Biochemist: An arginine stands out in a loop of this target, the Candida protein PBDC1 homolog, and a nanobody lies against it.

The target sequence, possibly one domain: MSEFIVGGQAIDPEKAENMEEIEMQFAVKAVHQAETYWSLLEKVPGSQLRLTKYDDDIFSKLLLDFPEFKEKSAAASINEDEMKSSQGKAKWRSFIESFSDIEEFNFGTLLRLKADQEYGQDTTMFAVRMQFYAIEIARNRYGLNDWIYESAKKNAEK

The starting nanobody: QVQLQESGGGLVQAGGSLRLSCAASGSGFRRMTMDWDRQAPGKQRELVATIDSDGRTDYADSVKGRFTISRDNAKNTVYLQMNSLKPEDTAVYYCNAILPLAGGYEADYWGQGTQVTVSS

Structure prediction before any mutation:
């Protein structure tokens, strides 16, 4: 169970006949998590959200392991190729494993590549839950997601 | 969207009492955990008292027995009764509300603070 990576789920070789159904269930969970998160960003400014009980620890570790995230531009636009590179995978694996006590720390989730875009087929990548937390906590603390609330508020006032 | 407004601060002599109030606007007060924090000049903000949605309370050791947190859900208001005040209680006191949301997320709201000054 602790070997999950980006978009990963446990694959039981003895249940190979059910693999498509198992993958569908994890994908559905990732989509539901993204829909819940987006709905909350529309109702509460991101700068006022807590994503976990450990947000301070996660953010501190992010800045320690990835000092480039001290600049909000690193959180604003994610370089997918760098994250999936050999060096990027090794650094993120070390980060993720330091939070192995957090429930669902290695589950697959959906991450927007840029903070100024909505979820969409060309704007979204699969990520590990701890990558999602680290990046979205940074985005929220830097105010990069607050436009979602403001846009939803403006539309409701129409 | 929740807004918090503290009141009741002021100047008081050591040994005196003050009662702080924090009025919350918006929905969801009954589900919130309400905290009082304080920050003295040059010091880090510290948790003073907390009251959960069930009315369970907890206090920092430095104020236990002297301060009492309470809530009135009908008025969307949390109170901090501060007795036997000491000069070291001098600080800006902040109201903080934590509202549980779907998916295990929380909203975190802060008031602007109210000054408490205890003269010796």
């Amino acid at each position: 169970m602790s070997e999950f990576i980006v978009g990963g789920q446990a694959i039981d070789p003895e249940k190979a006949e059910n693999m498509e159904e198992i993958e569908m269930q994890f994908a559905v969970k990732a989509v539901h998590q993204a829909e819940t998160y987006w709905s909350l960003l529309e109702k509460v400014p991101g700068s006022q959200l807590r994503l976990t009980k450990y947000d301070d620890d996660i953010f501190s570790k992010l800045l320690l392991d990835f000092p480039e995230f001290k600049e909000k531009s690193a959180a604003a636009s994610i370089n997918e190729d760098e994250m999936k590179s050999s060096q990027g995978k090794a650094k993120w694996r070390s980060f993720i494993e330091s939070f192995s006590d957090i429930e669902e720390f290695n589950f697959g989730t959906l991450l927007r590549l840029k903070a100024d875009q909505e979820y969409g087929q060309d704007t979204t990548m699969f990520a590990v839950r701890m990558q999602f937390y680290a990046i979205e906590i940074a985005r929220n603390r830097y105010g990069l997601n607050d436009w979602i609330y403001e846009s939803a508020k403006k539309n409701a006032e129409k | 969207q929740v807004q918090l407004q503290e009141s009741g601060g002021g100047l008081v002599q050591a040994g005196g009492s003050l009662r702080l109030s924090c009025a919350a606007s918006g929905s969801g007060f009954r589900r919130m955990t309400m905290d009082w924090d304080r920050q003295a000049p040059g010091k880090q903000r510290e948790l003073v008292a907390t009251i959960d949605s069930d009315g369970r309370t907890d206090y920092a050791d430095s104020v236990k027995g002297r301060f009492t947190i309470s809530r009135d859900n009908a008025k969307n208001t949390v109170y901090l009764q501060m007795n036997s005040l000491k000069p070291e209680d001098t600080a800006v006191y902040y109201c903080n509300a934590i509202l549980p949301l779907a998916g295990g997320y929380e909203a975190d709201y802060w008031g602007q603070g109210t000054q408490v000054t205890v003269s010796s």

How do they meet?

Structural biologist: Structures and binding outcomes here are all computed, and none has been measured. Numbering is sequential along each chain, not an antibody scheme. The nanobody's CDR3 follows the target loop around Arg50, while its Leu101 and Tyr105 reach a neighbouring helix. Each mutant is compared with the parent, the best design so far.

Biochemist: What about the nanobody edits leucine 101 to tyrosine, aspartate 108 to glutamine and tyrosine 109 to leucine?

Structural biologist: Predicted binding is weaker. The parent's Leu101 touches target Leu40, Tyr109 touches target Gln48, and Asp108 forms a salt bridge with target Arg50. Neutral glutamine cannot keep that charge pairing, a possible cause, though the mutant has no reliable pose to inspect.

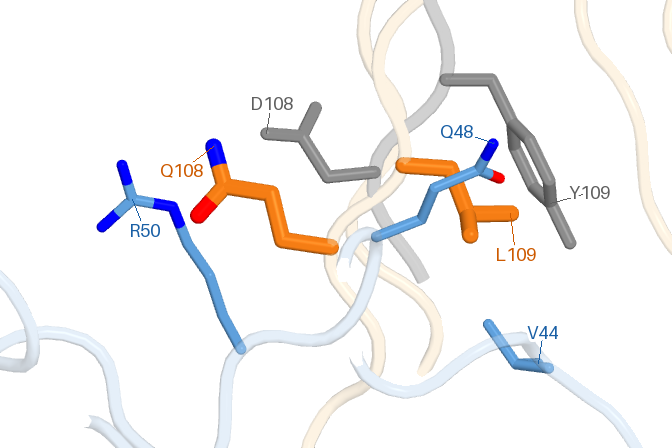
Aspartate 108 to glutamine and tyrosine 109 to leucine near Gln48 and Arg50, with old side chains gray, new ones orange and target residues blue. Dashes in these pictures mark polar contacts in a single prediction; the text goes by what most predictions agree on, which may be fewer bonds.

Biochemist: Leucine 101 to methionine, tyrosine 105 to leucine and tyrosine 109 to arginine?

Structural biologist: This is a much poorer predicted binder. The parent's Tyr105 hydrogen-bonds to target Gln33 and nestles against Tyr37, Leu40 and Leu51. Leucine lacks both ring and hydroxyl, which may matter, but its placement is uncertain.

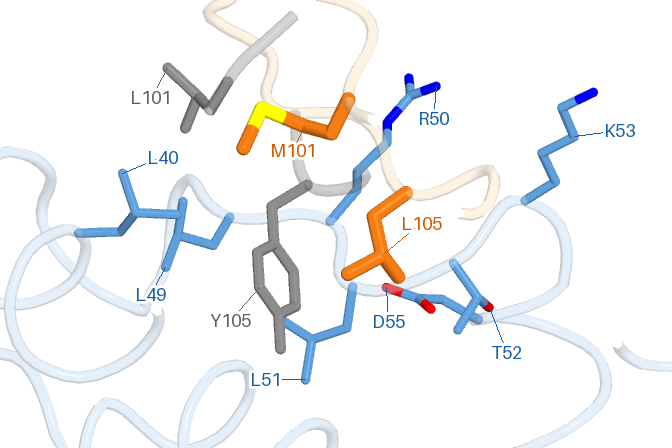
Tyrosine 105 to leucine and leucine 101 to methionine, overlaid on the parent's pose near target Leu40 and Leu51.

Biochemist: Isoleucine 98 to proline, glycine 103 to lysine and tyrosine 109 to asparagine?

Structural biologist: Predicted affinity decreases. The parent's Ile98 rests against target Arg50, and Gly103 grazes Thr36. Proline could distort the base of CDR3, though no dependable pose confirms that.

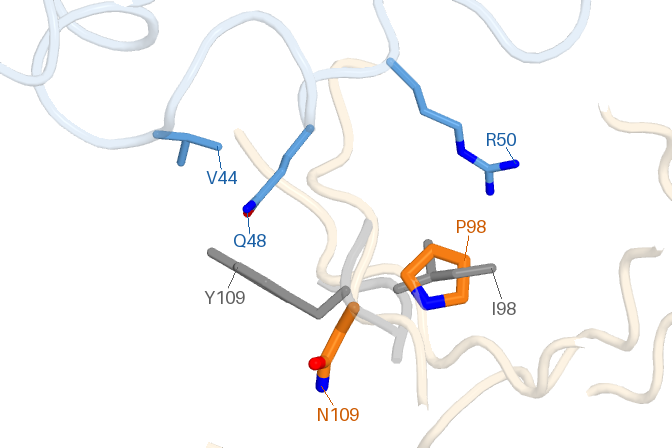
Isoleucine 98 to proline and tyrosine 109 to asparagine near target Gln48 and Arg50.

Biochemist: Glutamate 106 to glycine and aspartate 108 to glutamate?

Structural biologist: The pair is predicted to improve binding and becomes the parent. Position 106 loses its salt bridge to target Arg50 but keeps their backbone hydrogen bond, which needs no side chain. Glu108 retains the salt bridge to Arg50 and the backbone bond to target Gln48, while the nanobody's Tyr109 largely loses touch with Gln48. The longer acid may reach better, but no added contact explains the gain.

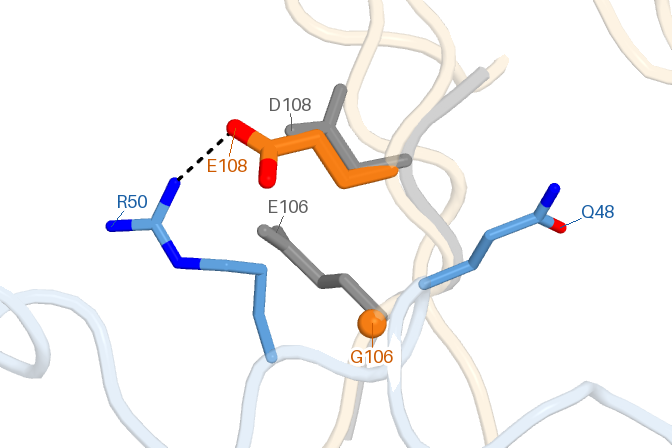
Aspartate 108 to glutamate and glutamate 106 to glycine beside target Gln48 and Arg50.

Biochemist: Tyrosine 105 to leucine and glycine 106 to glutamine?

Structural biologist: Predicted binding is far weaker, with no credible pose. Glutamine could in principle keep the backbone bond to target Arg50, as glutamate does, so I suspect the missing aromatic ring.

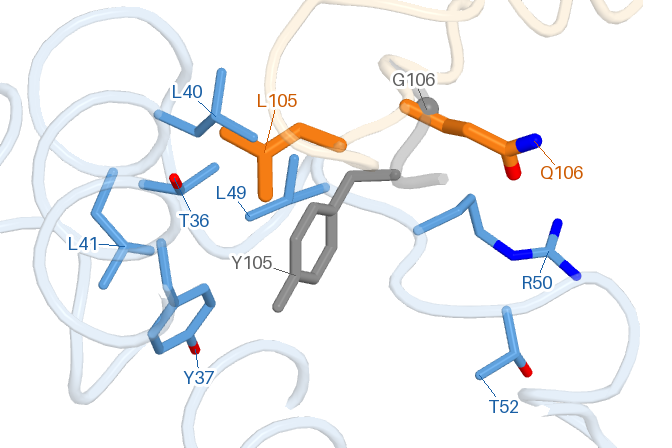
Tyrosine 105 to leucine and glycine 106 to glutamine, overlaid on the parent's pose near target Tyr37 and Arg50.

Biochemist: Leucine 101 to threonine, glycine 104 to leucine and tyrosine 109 to phenylalanine?

Structural biologist: These are expected to reduce affinity sharply. Threonine offers target Leu40 less hydrophobic surface, and leucine may crowd the spot where the parent's Gly104 skims target Leu51. Without a settled pose, both are inferences.

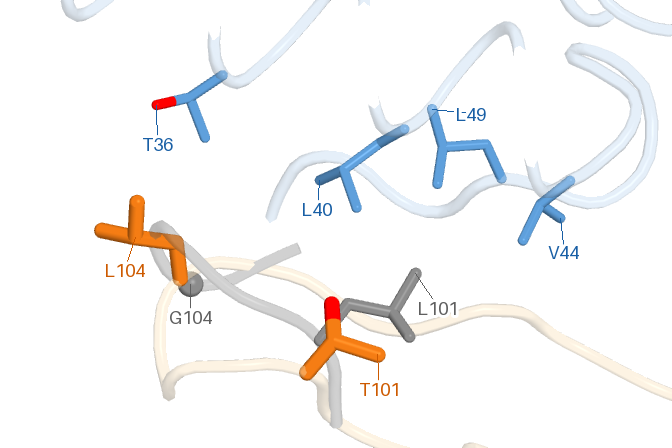
Glycine 104 to leucine and leucine 101 to threonine, overlaid on the parent's pose near target Thr36 and Leu40.

Biochemist: Alanine 102 to proline, tyrosine 105 to phenylalanine and glycine 106 to glutamate?

Structural biologist: Predicted affinity decreases greatly, and the pose is unreliable. Phenylalanine keeps the ring but cannot hydrogen-bond to target Gln33. Proline also stiffens the loop where Ala102 brushes target Thr36 and Leu40, so we cannot single out the hydroxyl.

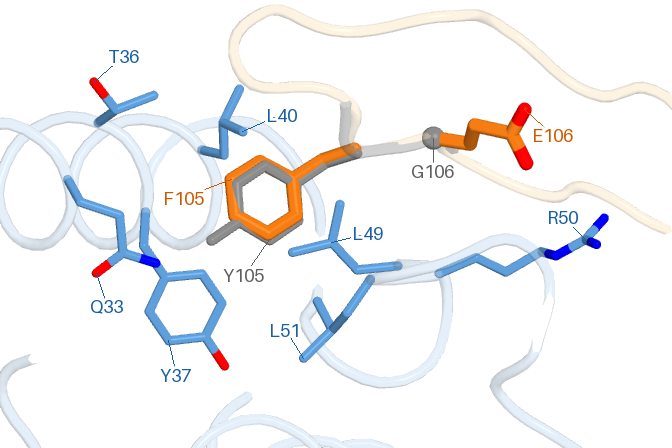
Tyrosine 105 to phenylalanine and glycine 106 to glutamate near target Gln33, Tyr37 and Arg50.

Biochemist: Isoleucine 98 to leucine, tyrosine 105 to valine and glycine 106 to alanine?

Structural biologist: This set is predicted to impair binding severely. Valine seems too short to span target Tyr37, Leu40 and Leu51 as tyrosine does, although the new contacts are unresolved.

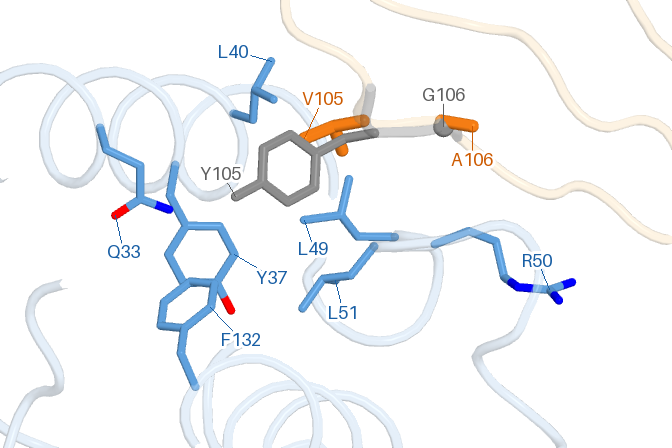
Tyrosine 105 to valine and glycine 106 to alanine, overlaid on the parent's pose near target Tyr37, Leu40 and Leu51.

Biochemist: Leucine 101 to phenylalanine, tyrosine 105 to leucine and tyrosine 109 to phenylalanine?

Structural biologist: The mutant is a far poorer predicted binder, lacking a convincing pose. Both 101 and 105 contact target Leu40 in the parent. They stay hydrophobic, so shape or hydrogen bonding probably matters too.

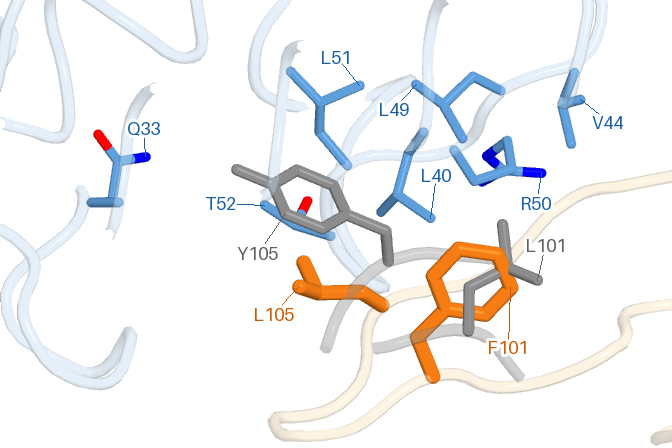
Tyrosine 105 to leucine and leucine 101 to phenylalanine, overlaid on the parent's pose near target Leu40 and Leu51.

Biochemist: Leucine 101 to proline, glycine 106 to proline and glutamate 108 to glutamine?

Structural biologist: Predicted binding is much weaker. Proline has no backbone NH and may disrupt the pairing of 106 with target Arg50, while glutamine removes the charge facing that arginine. No firm pose separates these effects from the loss of Leu101.

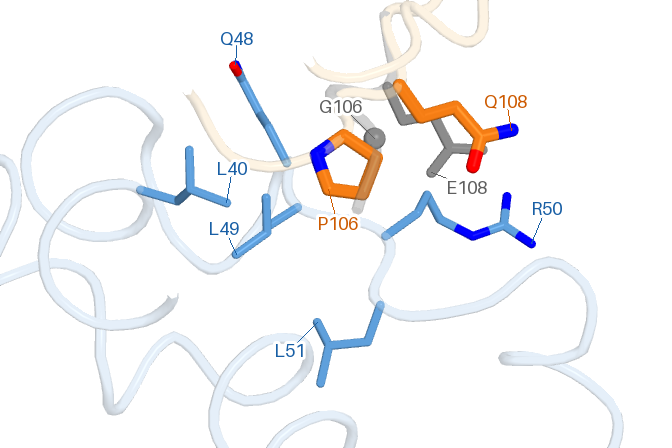
Glycine 106 to proline and glutamate 108 to glutamine, overlaid on the parent's pose near target Gln48 and Arg50.

Biochemist: Isoleucine 98 to threonine, glycine 104 to methionine and alanine 107 to tyrosine?

Structural biologist: Expect a large decrease in predicted affinity. Threonine offers less nonpolar surface to target Arg50, and bulk arrives where Gly104 passes target Leu51 and Ala107 meets Val44. Crowding is plausible, but the pose is undetermined.

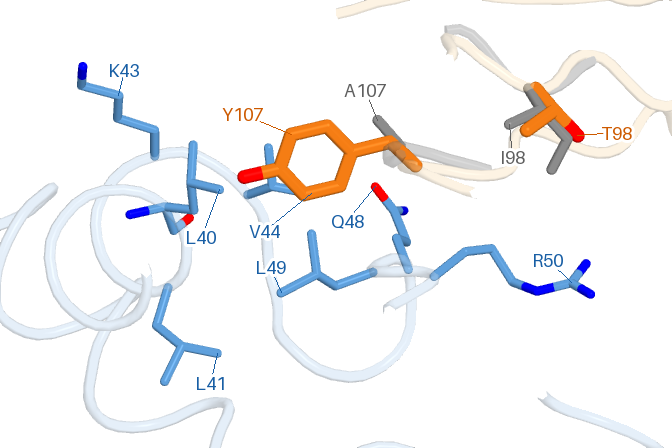
Alanine 107 to tyrosine and isoleucine 98 to threonine, overlaid on the parent's pose near target Val44 and Arg50.

Biochemist: Aspartate 35 to glutamate, glycine 103 to glutamate and alanine 107 to lysine?

Structural biologist: These are expected to enhance affinity, and all carry forward. Neither Asp35 nor Gly103 has a steady contact in the parent. Now the longer Glu35, in CDR1, forms a salt bridge with target Arg50, and Glu103 leans on Thr36. Lys107 keeps the contact with target Val44, presumably through its hydrocarbon stem. The framework engages too: its Gln44 meets target Leu63 and its Arg45 pairs with target Asp56, although its Asp37 comes near that same acid. No edit can take sole credit.

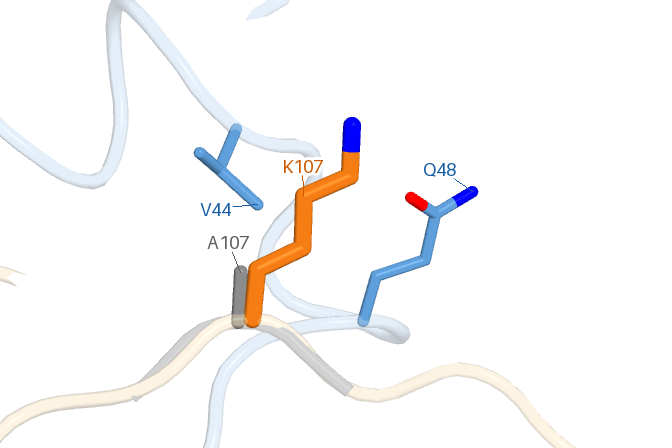
Alanine 107 to lysine beside target Val44 and Gln48.

Biochemist: Tyrosine 105 to serine and glycine 106 to phenylalanine?

Structural biologist: Predicted affinity decreases steeply, with no trustworthy pose. Serine has a hydroxyl but little to lay against target Tyr37, Leu40 and Leu51, and a ring one position along apparently cannot compensate.

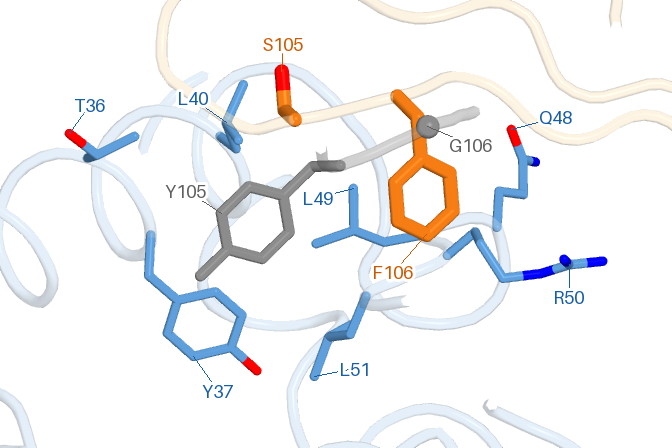
Tyrosine 105 to serine and glycine 106 to phenylalanine, overlaid on the parent's pose near target Tyr37 and Arg50.

Biochemist: Isoleucine 98 to valine, glycine 104 to leucine and tyrosine 105 to lysine?

Structural biologist: Together they are predicted to impair binding greatly. Lysine would bring charge to the tyrosine's largely hydrophobic patch, while valine shortens the side chain against target Arg50. The mutant's own contacts remain unclear.

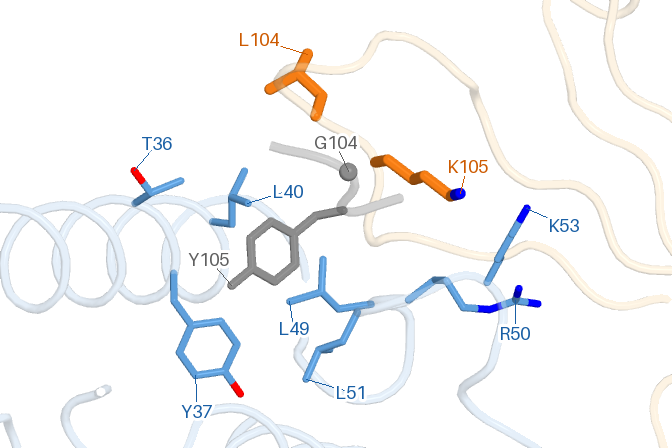
Tyrosine 105 to lysine and glycine 104 to leucine, overlaid on the parent's pose near target Leu40 and Leu51.

Biochemist: Arginine 31 to serine, serine 53 to lysine and alanine 102 to proline?

Structural biologist: This is a better predicted binder and the new parent. Nanobody positions 31 and 53 make no lasting contact before or after. Ala102 brushes target Thr36 and Leu40, and Pro102 only Leu40. Proline might steady the loop, but the contacts do not explain the improvement.

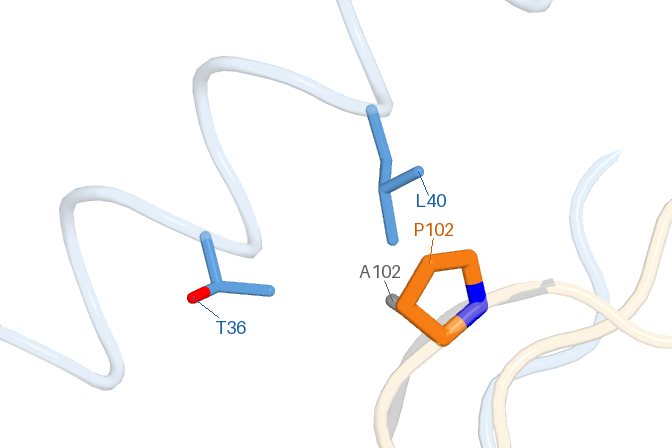
Alanine 102 to proline near target Thr36 and Leu40.

Biochemist: Asparagine 96 to lysine, isoleucine 98 to leucine and leucine 101 to threonine?

Structural biologist: Predicted binding is far weaker. The parent's Asn96 lies at the edge of target Arg50, which could repel a lysine, and threonine may cover target Leu40 poorly. No clear pose tests either idea.

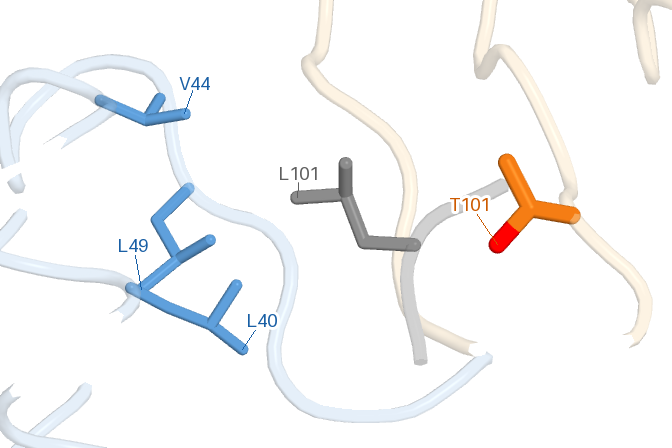
Leucine 101 to threonine, overlaid on the parent's pose near target Leu40 and Val44.

Biochemist: Glutamate 103 to isoleucine, glycine 106 to glutamate and lysine 107 to glycine?

Structural biologist: They are expected to reduce affinity markedly, and the pose is doubtful. Glycine leaves no side chain for target Val44, and isoleucine changes the group resting on target Thr36. The starting design accommodates Glu106, so that edit need not be responsible.

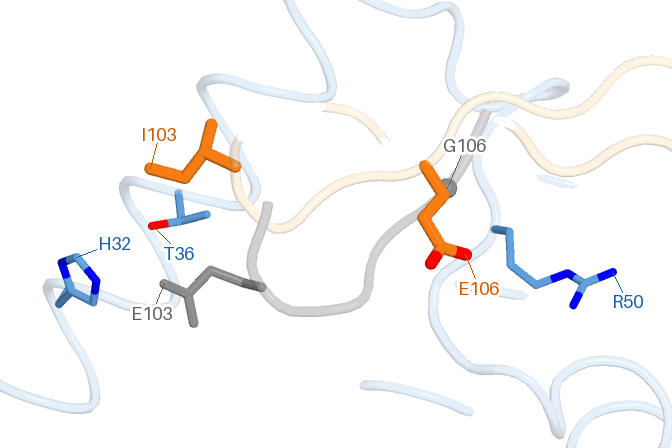
Glutamate 103 to isoleucine and glycine 106 to glutamate, overlaid on the parent's pose near target Thr36 and Arg50.

Biochemist: Which design comes out best?

Structural biologist: The one carrying Ser31, Glu35, Lys53, Pro102, Glu103, Gly106, Lys107 and Glu108. Its predicted binding is far stronger than the starting design's, with moderate confidence in the interface.

Its sequence: QVQLQESGGGLVQAGGSLRLSCAASGSGFRSMTMEWDRQAPGKQRELVATIDKDGRTDYADSVKGRFTISRDNAKNTVYLQMNSLKPEDTAVYYCNAILPLPEGYGKEYWGQGTQVTVSS

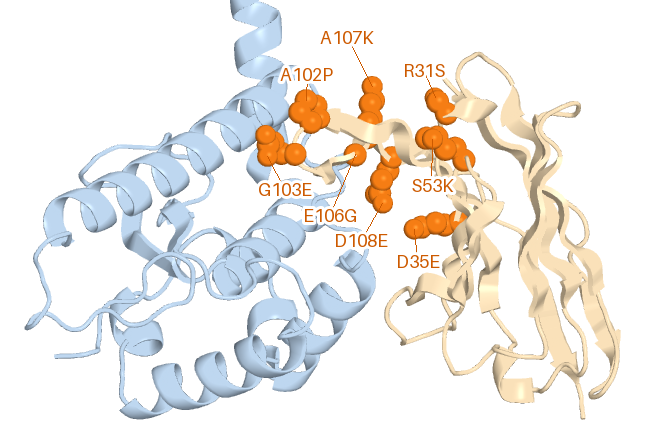
The final complex, with the target pale blue, the nanobody pale orange and side chains that differ from the start as orange spheres.

Biochemist: What does this target want from a binder?

Structural biologist: The predictions favor glutamates at nanobody positions 35 and 108 around target Arg50, with Ile98 alongside and backbone bonds from 106 and 108 to the target loop. Glycine suffices at 106. They favor Leu101 against target Leu40, and Tyr105 against target Tyr37, Leu40, Leu49 and Leu51, although its hydrogen bond to Gln33 is absent from the final model. Glu103 and Lys107 cover target Thr36 and Val44, and framework Arg45 pairs with target Asp56, despite sitting near target Arg141.

Because the edits come in groups, individual verdicts are tentative. Still, the predictions argue against replacing Ile98, Leu101 or Tyr105, adding bulk at Gly104, or removing the negative charge at 108.